# Mutating a minibinder against a DUF3168 domain-containing protein

Target sequence: MDVIGLAAEALKPISDEGTIVQQGWYDESLKRLHVTLWKLRDTEDAHSDDECEIEAASIQVNIWSRSDQQTLVKRIKRLMKKNGFLFQEGNDQTETDTGIFINAMRFLILKEAEETEE

Starting binder, 64 residues: MNLYAIDFSLEDVLDILENSDMPEDFKKQAFKLLGGGKPKRVKQLARIMIEYMPEAVEAWLERQ

Predicted complex (target, then binder):
Amino acid sequence: MDVIGLAAEALKPISDEGTIVQQGWYDESLKRLHVTLWKLRDTEDAHSDDECEIEAASIQVNIWSRSDQQTLVKRIKRLMKKNGFLFQEGNDQTETDTGIFINAMRFLILKEAEETEE
Amino acid sequence: MNLYAIDFSLEDVLDILENSDMPEDFKKQAFKLLGGGKPKRVKQLARIMIEYMPEAVEAWLERQ
């Protein structure tokens, strides 16, 4: 399962409007609001001796900005849900070193295991 | 408690999906993925519930 690719596709409407959405973590060089996608876990090794029928993966979606972005949080949650992601939890914080505000969201996705095309 | 040591049955998984405080969207998707209760799917869903929502599984266990 390409959870980063699935999330990027889910968030295409906001990236089409000019919001930076990229794989990774905080990017100091951007100096502006950006959204990052970070893979946390998946079940790729769940049944190393058996065929896996259900795949699960989790992803963290962070908004890095100067302030709380609750409108964008709600929109991201809606876009992710529309594309099959399940919201797990949110955590808003200020990063100690930079004072940058983080809206952190974790999502889970479940799928039947199938061959993946390119 | 080591949740991974527990061998959850189909009946246990169904009861968790009906009666736990897991998100309703997860419950709906997990029920669909059970595929009529195939043993491999039951085992895999139980493992997923333990890994991603261990508190809800523990709360259900305390009511048993």
């Amino acid at each position: 399962m390409d959870v980063i690719g699935l999330a990027a596709e889910a968030l295409k409407p906001i990236s089409d409007e000019g919001t930076i959405v990229q794989q990774g973590w905080y990017d100091e060089s951007l100096k502006r609001l950006h959204v990052t996608l970070w893979k946390l876990r998946d079940t790729e090794d769940a049944h190393s001796d058996d065929e896996c029928e259900i795949e699960a993966a989790s992803i963290q979606v962070n908004i890095w900005s100067r302030s709380d972005q609750q409108t964008l949080v709600k929109r991201i949650k809606r876009l992710m849900k529309k594309n099959g992601f399940l919201f797990q939890e949110g955590n808003d914080q200020t990063e100690t070193d930079t004072g940058i505000f983080i809206n952190a969201m974790r999502f889970l996705i479940l799928k039947e295991a199938e061959e993946t095309e390119e | 408690m080591n949740l991974y040591a527990i061998d959850f049955s189909l009946e246990d998984v169904l009861d968790i999906l009906e009666n736990s405080d897991m998100p309703e969207d997860f419950k709906k998707q997990a029920f669909k993925l059970l595929g009529g209760g195939k043993p491999k799917r039951v085992k895999q869903l139980a493992r997923i519930m333990i890994e991603y929502m261990p508190e809800a599984v523990e709360a259900w266990l305390e009511r048993q």

The target is a DUF3168 domain-containing protein. The binder's second and third helices lie across its strands, covering a hydrophobic patch of Ile54, Ala56, Leu86, Leu108 and Leu110. Beside this patch, the target presents acidic Glu53 and Glu112 and the exposed backbone of a loop. Every structure and binding effect here is computed, not measured.

Each trial mutates the binder and compares it with the parent sequence, the best design up to that point.

## Trial 1

Should Lys32 to Arg be adopted, the target is predicted to be held about equally tightly. Neither side chain makes steady contact from this spot in the second helix, and Lys32 stays.

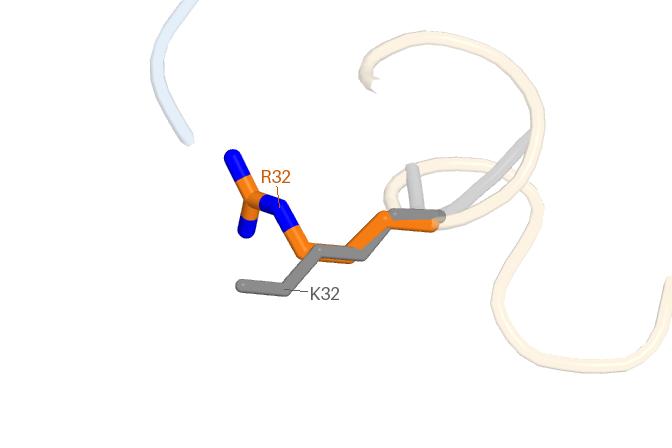
Lys32 to Arg, with no target residue near enough to draw; close-ups show old side chains in gray, new ones in orange and target residues in blue. Dashes in these pictures mark polar contacts in a single prediction; a bond that most other predictions lack is treated as absent in the text.

## Trial 2

The sequence containing Leu33 to Phe and Glu51 to Met is predicted to bind more loosely. In the parent, Leu33 of the second helix rests on the target's Ile54 and Leu110, while Glu51 of the third forms a salt bridge with the target's Arg41.

The mutant has no reliable modelled pose, so we cannot read its contacts. Phenylalanine may be too bulky, and methionine cannot keep the salt bridge, but the two effects are not separable. Both mutations are dropped.

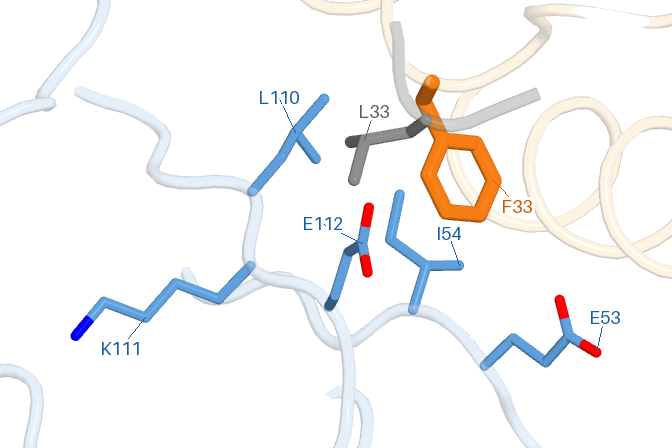
Leu33 to Phe, with the target's Glu53, Ile54, Leu110, Lys111 and Glu112.

## Trial 3

Our calculations indicate that Asp25 to Ser and Gln44 to His together strongly favor complex formation. In the second helix, Asp25 lay against the target's Leu86; the small, neutral serine instead hydrogen-bonds to the backbone of target Lys81. In the third helix, His44 keeps glutamine's packing on target Cys52 and Glu53 and its bond to the Glu53 backbone, but loses the bond to Ile54.

Elsewhere, the binder's Pro23 settles on target Lys81 and Leu86, and its Gln29 bonds to the Leu110 backbone. Binder Leu45 leaves target Ile54, and binder Tyr52 leaves target Ser58. This reseating may explain the gain, though neither mutation can claim it alone. Both are carried forward.

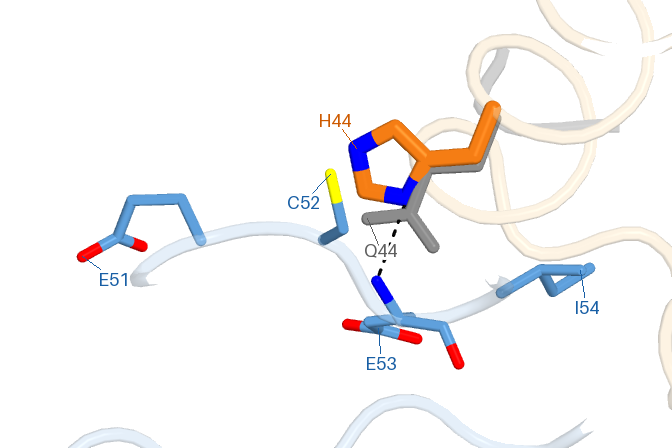
Gln44 to His, with the old binder laid onto the new pose beside the target's Glu51, Cys52, Glu53 and Ile54.

## Trial 4

Should Glu18 to Lys and Gln29 to Asn be adopted, the target is expected to be held more tightly. Position 18, in the first helix, has no steady contact either way. Asn29, in the second, keeps the hydrogen bond to the target's Leu110 backbone while giving up glutamine's packing on that residue.

The contacts do not explain the gain. A shorter amide might make the bond with less flexibility to lose, or the charge reversal might suit the acidic site from a distance. Both mutations join the parent sequence.

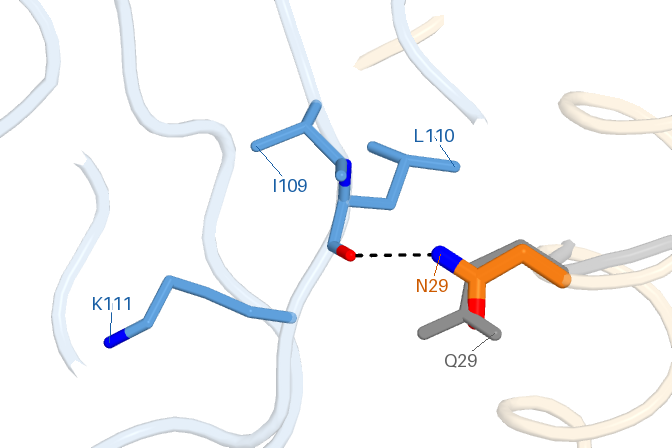
Gln29 to Asn, with the target's Ile109, Leu110 and Lys111.

## Trial 5

The sequence containing Leu33 to Asn and Tyr52 to Ile is predicted to bind far more loosely. Leu33 covered the target's Ile54, Leu110, Lys111 and Glu112. Asparagine still touches Ile54 and Lys111, but trades the remaining packing for backbone hydrogen bonds to Leu110 and Glu112. In the third helix, Tyr52 spanned target Ala56 and Leu108, whereas isoleucine reaches only Leu108.

The binder's Leu45 and Met53 also lose hydrophobic contacts and Ser25 loses a backbone bond, although Met22 and Arg41 gain some packing. New hydrogen bonds apparently cannot repay the lost nonpolar cover, but we cannot divide the blame between the mutations. Neither is kept.

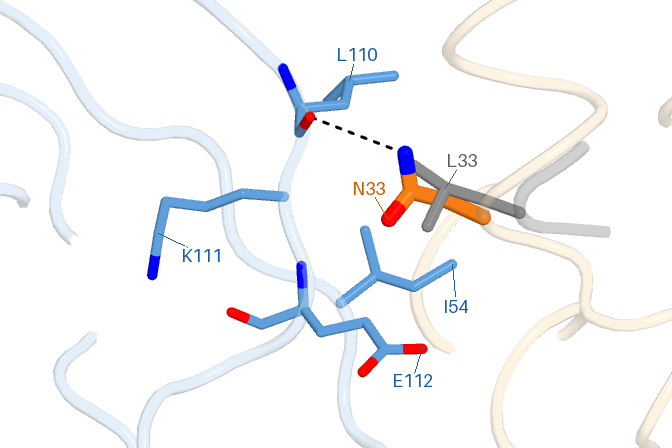
Leu33 to Asn, with the target's Ile54, Leu110, Lys111 and Glu112.

## Trial 6

Our calculations indicate that His44 to Gln favors complex formation. Both residues sit against the target's Cys52 and Glu53 and bond to the Glu53 backbone. Histidine also bonds to the backbone of target Glu51, whereas glutamine bonds to that of Ile54.

A flexible amide, able to donate and accept at once, probably matches the start of this strand better than a rigid ring does. This mutation stands alone, so the credit is its own, and the restored Gln44 is carried forward.

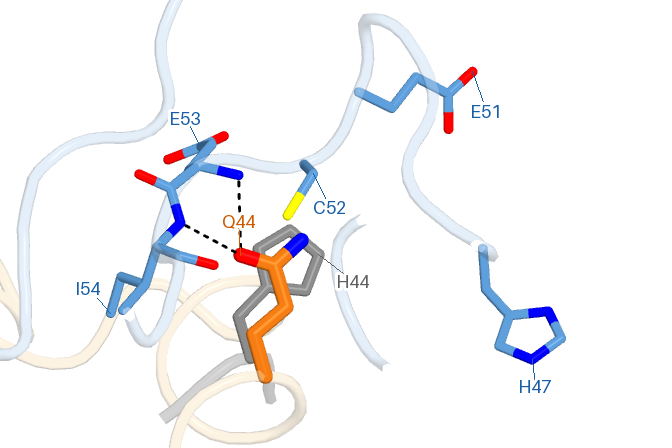
His44 to Gln, with the target's His47, Glu51, Cys52, Glu53 and Ile54.

## Trial 7

Should Glu55 to Asp be adopted, the predicted hold on the target stays about the same. This fourth-helix position keeps its charge and remains off the interface. The binder's Gln44 adds a bond to the target's Glu51 backbone, without evident benefit. The parent sequence stands.

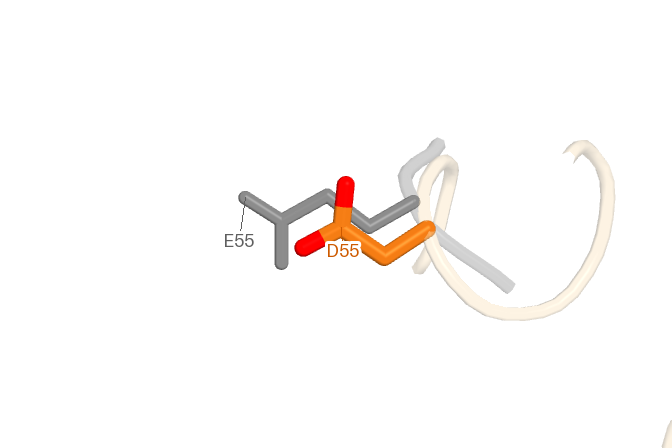
Glu55 to Asp, with no target residue close enough to show.

## Trial 8

The sequence containing Asp15 to Ser and Ile16 to Met is modelled to bind with essentially unchanged tightness. Both lie in the first helix, with no lasting target contact before or after. Neither is retained.

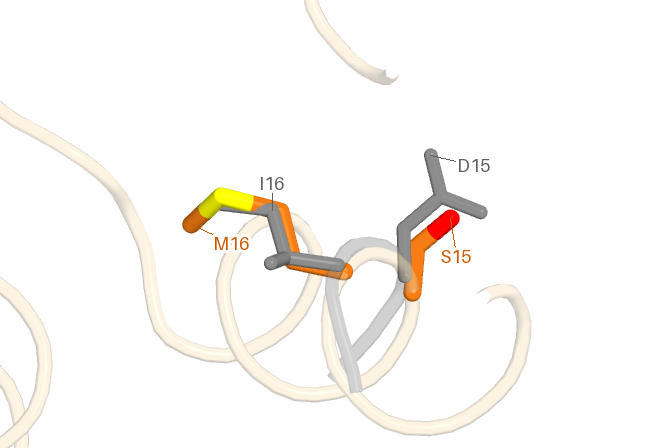
Asp15 to Ser and Ile16 to Met, with no target residue in drawing range.

## Trial 9

Our calculations indicate that Ala30 to Glu strongly disfavors complex formation. Ala30, in the second helix, only grazes the target's Leu110. Glutamate presses against it, while the binder's Leu45 loses Leu110 and its Tyr52 loses target Ala56. The extra bond from Gln44 to the target's Glu51 backbone reappears but does not compensate.

The likely trouble is a larger, charged group wedged against a hydrophobic surface, costing hydration and displacing its neighbors. A residue with little contact can still occupy a tight space. Ala30 stays.

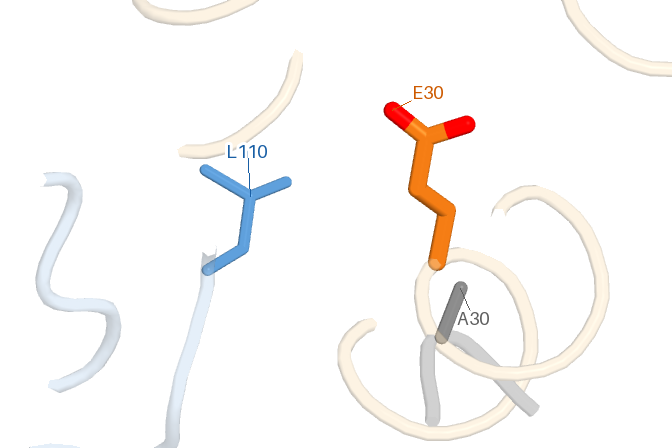
Ala30 to Glu, with the target's Leu110.

## Trial 10

Should Ser25 to Asp be adopted, the target is expected to be held about as tightly. Serine's bond to the target's Lys81 backbone disappears, and aspartate just brushes Lys81, Lys82 and Gly84. The bond thus seems dispensable, perhaps because the nearby lysines accommodate a negative charge. Ser25 remains.

Both mutations of trial 3 have now been reversed separately, in later backgrounds, without a predicted loss. That large gain has no simple single-residue explanation.

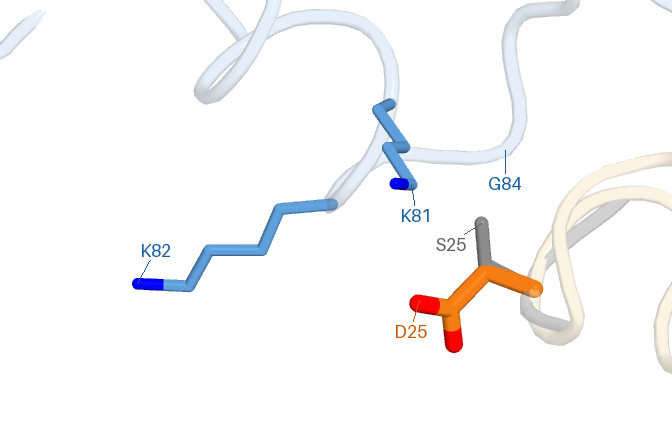
Ser25 to Asp, with the target's Lys81, Lys82 and Gly84.

## Trial 11

The sequence containing Gly35 to Glu and Glu58 to Ile is predicted to bind much as the parent does. Neither the loop position 35 nor the fourth-helix position 58 engages the target. The binder's Ile48 slips off target Ile54 at no apparent cost. Both mutations are set aside.

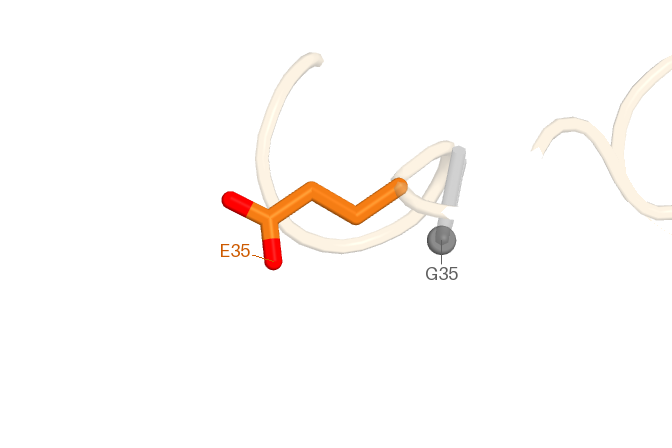
Gly35 to Glu, with no target residue near enough to appear.

## Trial 12

Our calculations indicate that Arg41 to Lys disfavors complex formation. From the third helix, the binder's Arg41 lies along target Glu53 and Ile54 and forms salt bridges with Glu53 and Glu112. Lysine preserves the packing and the charge, yet loses the bridges.

Arginine's longer reach and broad guanidinium group probably let it engage both carboxylates as lysine cannot. Arg41 is kept.

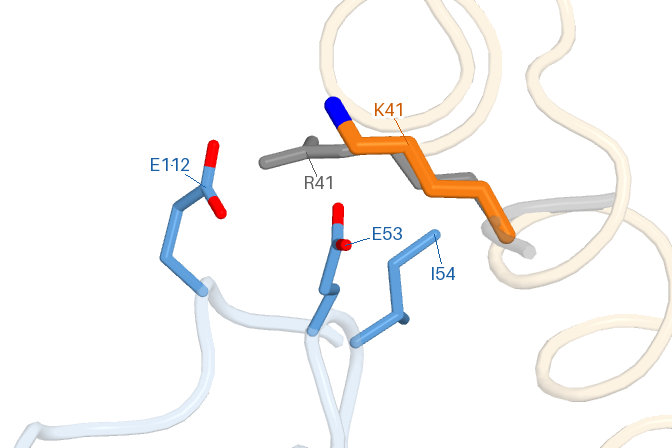
Arg41 to Lys, with the target's Glu53, Ile54 and Glu112.

## Trial 13

Should Lys32 to Arg be adopted in this later parent, the predicted grip is about the same. Arginine now skims the target's Glu112 without forming a salt bridge, and binder Gln44 picks up the target's Glu51 backbone. Neither contact appears to add much, so Lys32 remains.

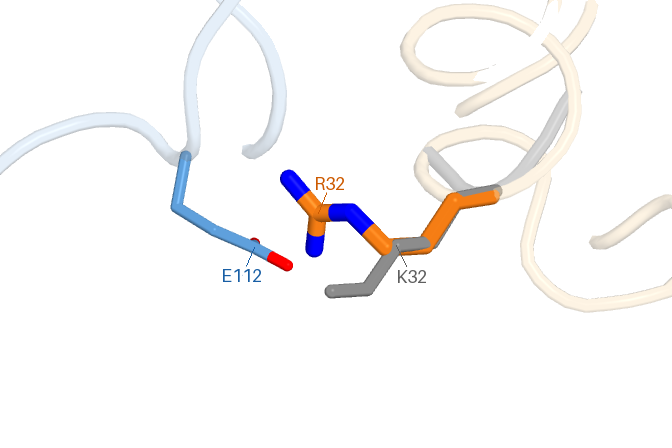
Lys32 to Arg, with the target's Glu112.

## Trial 14

The sequence containing Gly35 to Glu alone is computed to bind with similar tightness. The loop residue stays clear of the target, and the bond from binder Gln44 to the target's Glu51 backbone recurs, again without evident benefit. Gly35 is retained.

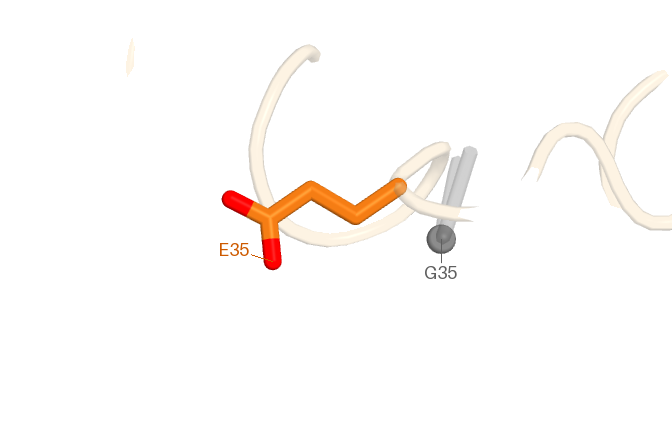
Gly35 to Glu, with no target residue within drawing distance.

## Trial 15

Our calculations indicate that Asp15 to Ser alone is roughly neutral toward complex formation. Removing this first-helix charge neither makes nor breaks a target contact, and the parent sequence is unchanged.

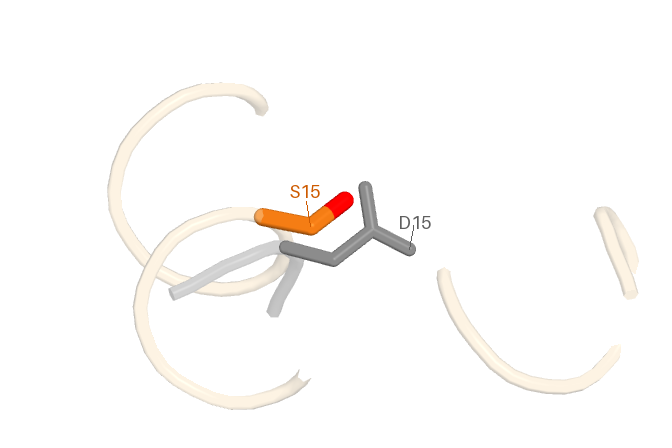
Asp15 to Ser, with no target residue close enough to draw.

## Trial 16

Should Asp15 to Ser and Ser25 to Asp be adopted, the target is predicted to be held about equally well. Position 15 stays off the interface, while Asp25 exchanges serine's bond to the target's Lys81 backbone for packing on Lys82. Neither mutation is taken up.

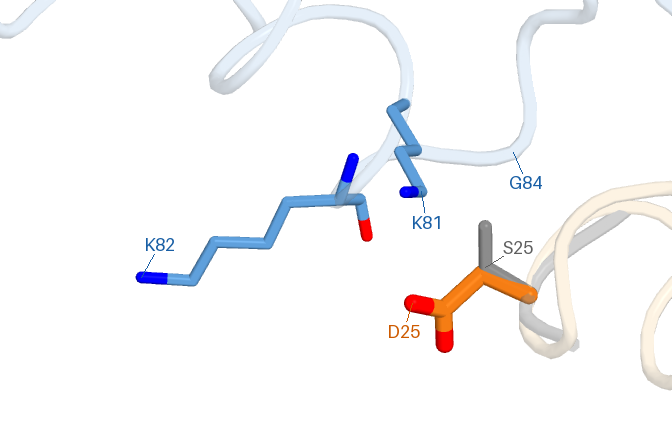
Ser25 to Asp, beside the target's Lys81, Lys82 and Gly84.

## Trial 17

The sequence containing Ile16 to Met and Ser25 to Asp is expected to bind about as tightly as the parent. Position 16 still makes no steady contact. Asp25 loses the backbone bond and only glances off target Lys81, Lys82 and Gly84, while binder Gln44 reaches the target's Glu51 backbone. The parent sequence stays.

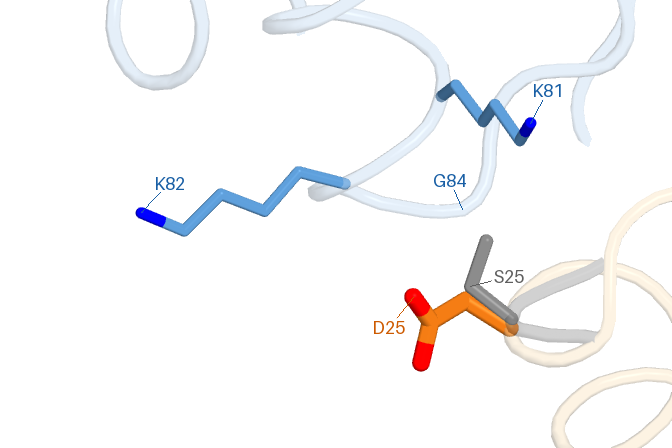
Ser25 to Asp, near the target's Lys81, Lys82 and Gly84.

## Trial 18

Our calculations indicate that Lys40 to Glu is about neutral toward complex formation. Lys40, in the third helix, leans on the target's Glu51 and Glu53 and forms a salt bridge with Glu51. Glutamate gives up all of this.

Meanwhile, the binder's Lys38 pairs with target Glu53, and its Gln44 bonds to the target's Glu51 backbone. These contacts may compensate, or the original bridge may simply be worth little. Lys40 stays.

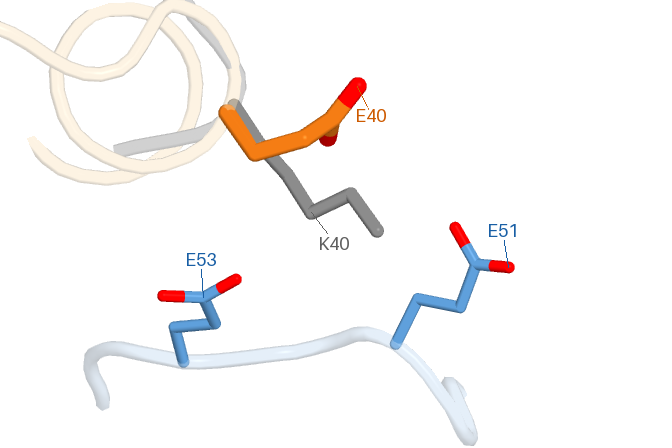
Lys40 to Glu, with the target's Glu51 and Glu53.

## Trial 19

Should Ser25 to Asp and Lys32 to Arg be adopted, the modelled hold is essentially unchanged. Asp25 rests on the target's Lys82 instead of bonding to the Lys81 backbone, and Arg32 makes only marginal contact with target Glu112. Neither is carried forward.

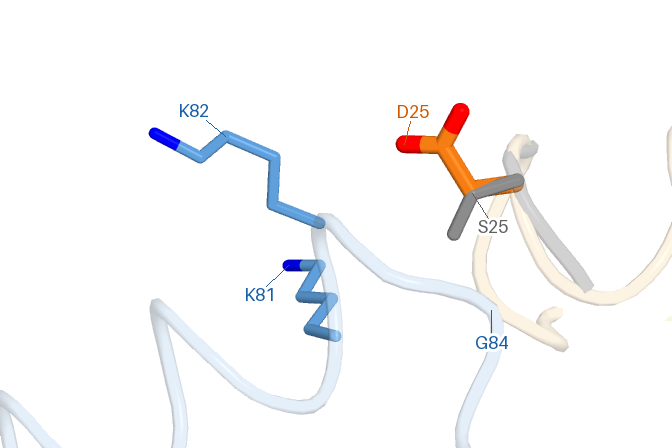
Ser25 to Asp, alongside the target's Lys81, Lys82 and Gly84.

## What this target wants

The best design is the sequence from trial 6: MNLYAIDFSLEDVLDILKNSDMPESFKKNAFKLLGGGKPKRVKQLARIMIEYMPEAVEAWLERQ

It differs from the start by Glu18 to Lys, Asp25 to Ser and Gln29 to Asn. It is predicted to bind far better, with a confidently modelled interface.

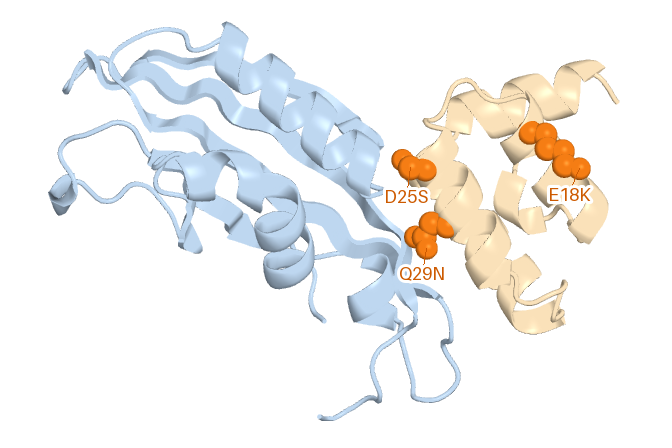
The whole final complex, with the target in pale blue, the binder in pale orange and side chains that differ from the start as orange spheres.

The predictions favor continuous nonpolar cover over the target's strands. The binder's Phe26, Leu33, Leu45 and Ile48 gather around target Leu110, Tyr52 spans target Ala56 and Leu108, and Met22, Pro23 and Met53 meet target Leu86. Leucine at 33 and tyrosine at 52 look the safer choices, though they were changed only in paired mutations and the others were never varied.

Around that patch, the calculations favor well-placed polar groups: arginine over lysine at binder position 41, bridging the target's Glu53 and Glu112, and glutamine over histidine at 44, bonding to the target's Glu53 and Ile54 backbone. Asn29 bonds to the target's Leu110 backbone, although its benefit was never separated from that of Lys18.

Binder positions 15, 16, 25, 32, 35, 40, 55 and 58 tolerate the substitutions tried, even where a hydrogen bond or salt bridge is lost. The predictions argue most strongly against stripping hydrophobic cover from the patch and against putting a larger, charged side chain in place of Ala30, next to the target's Leu110.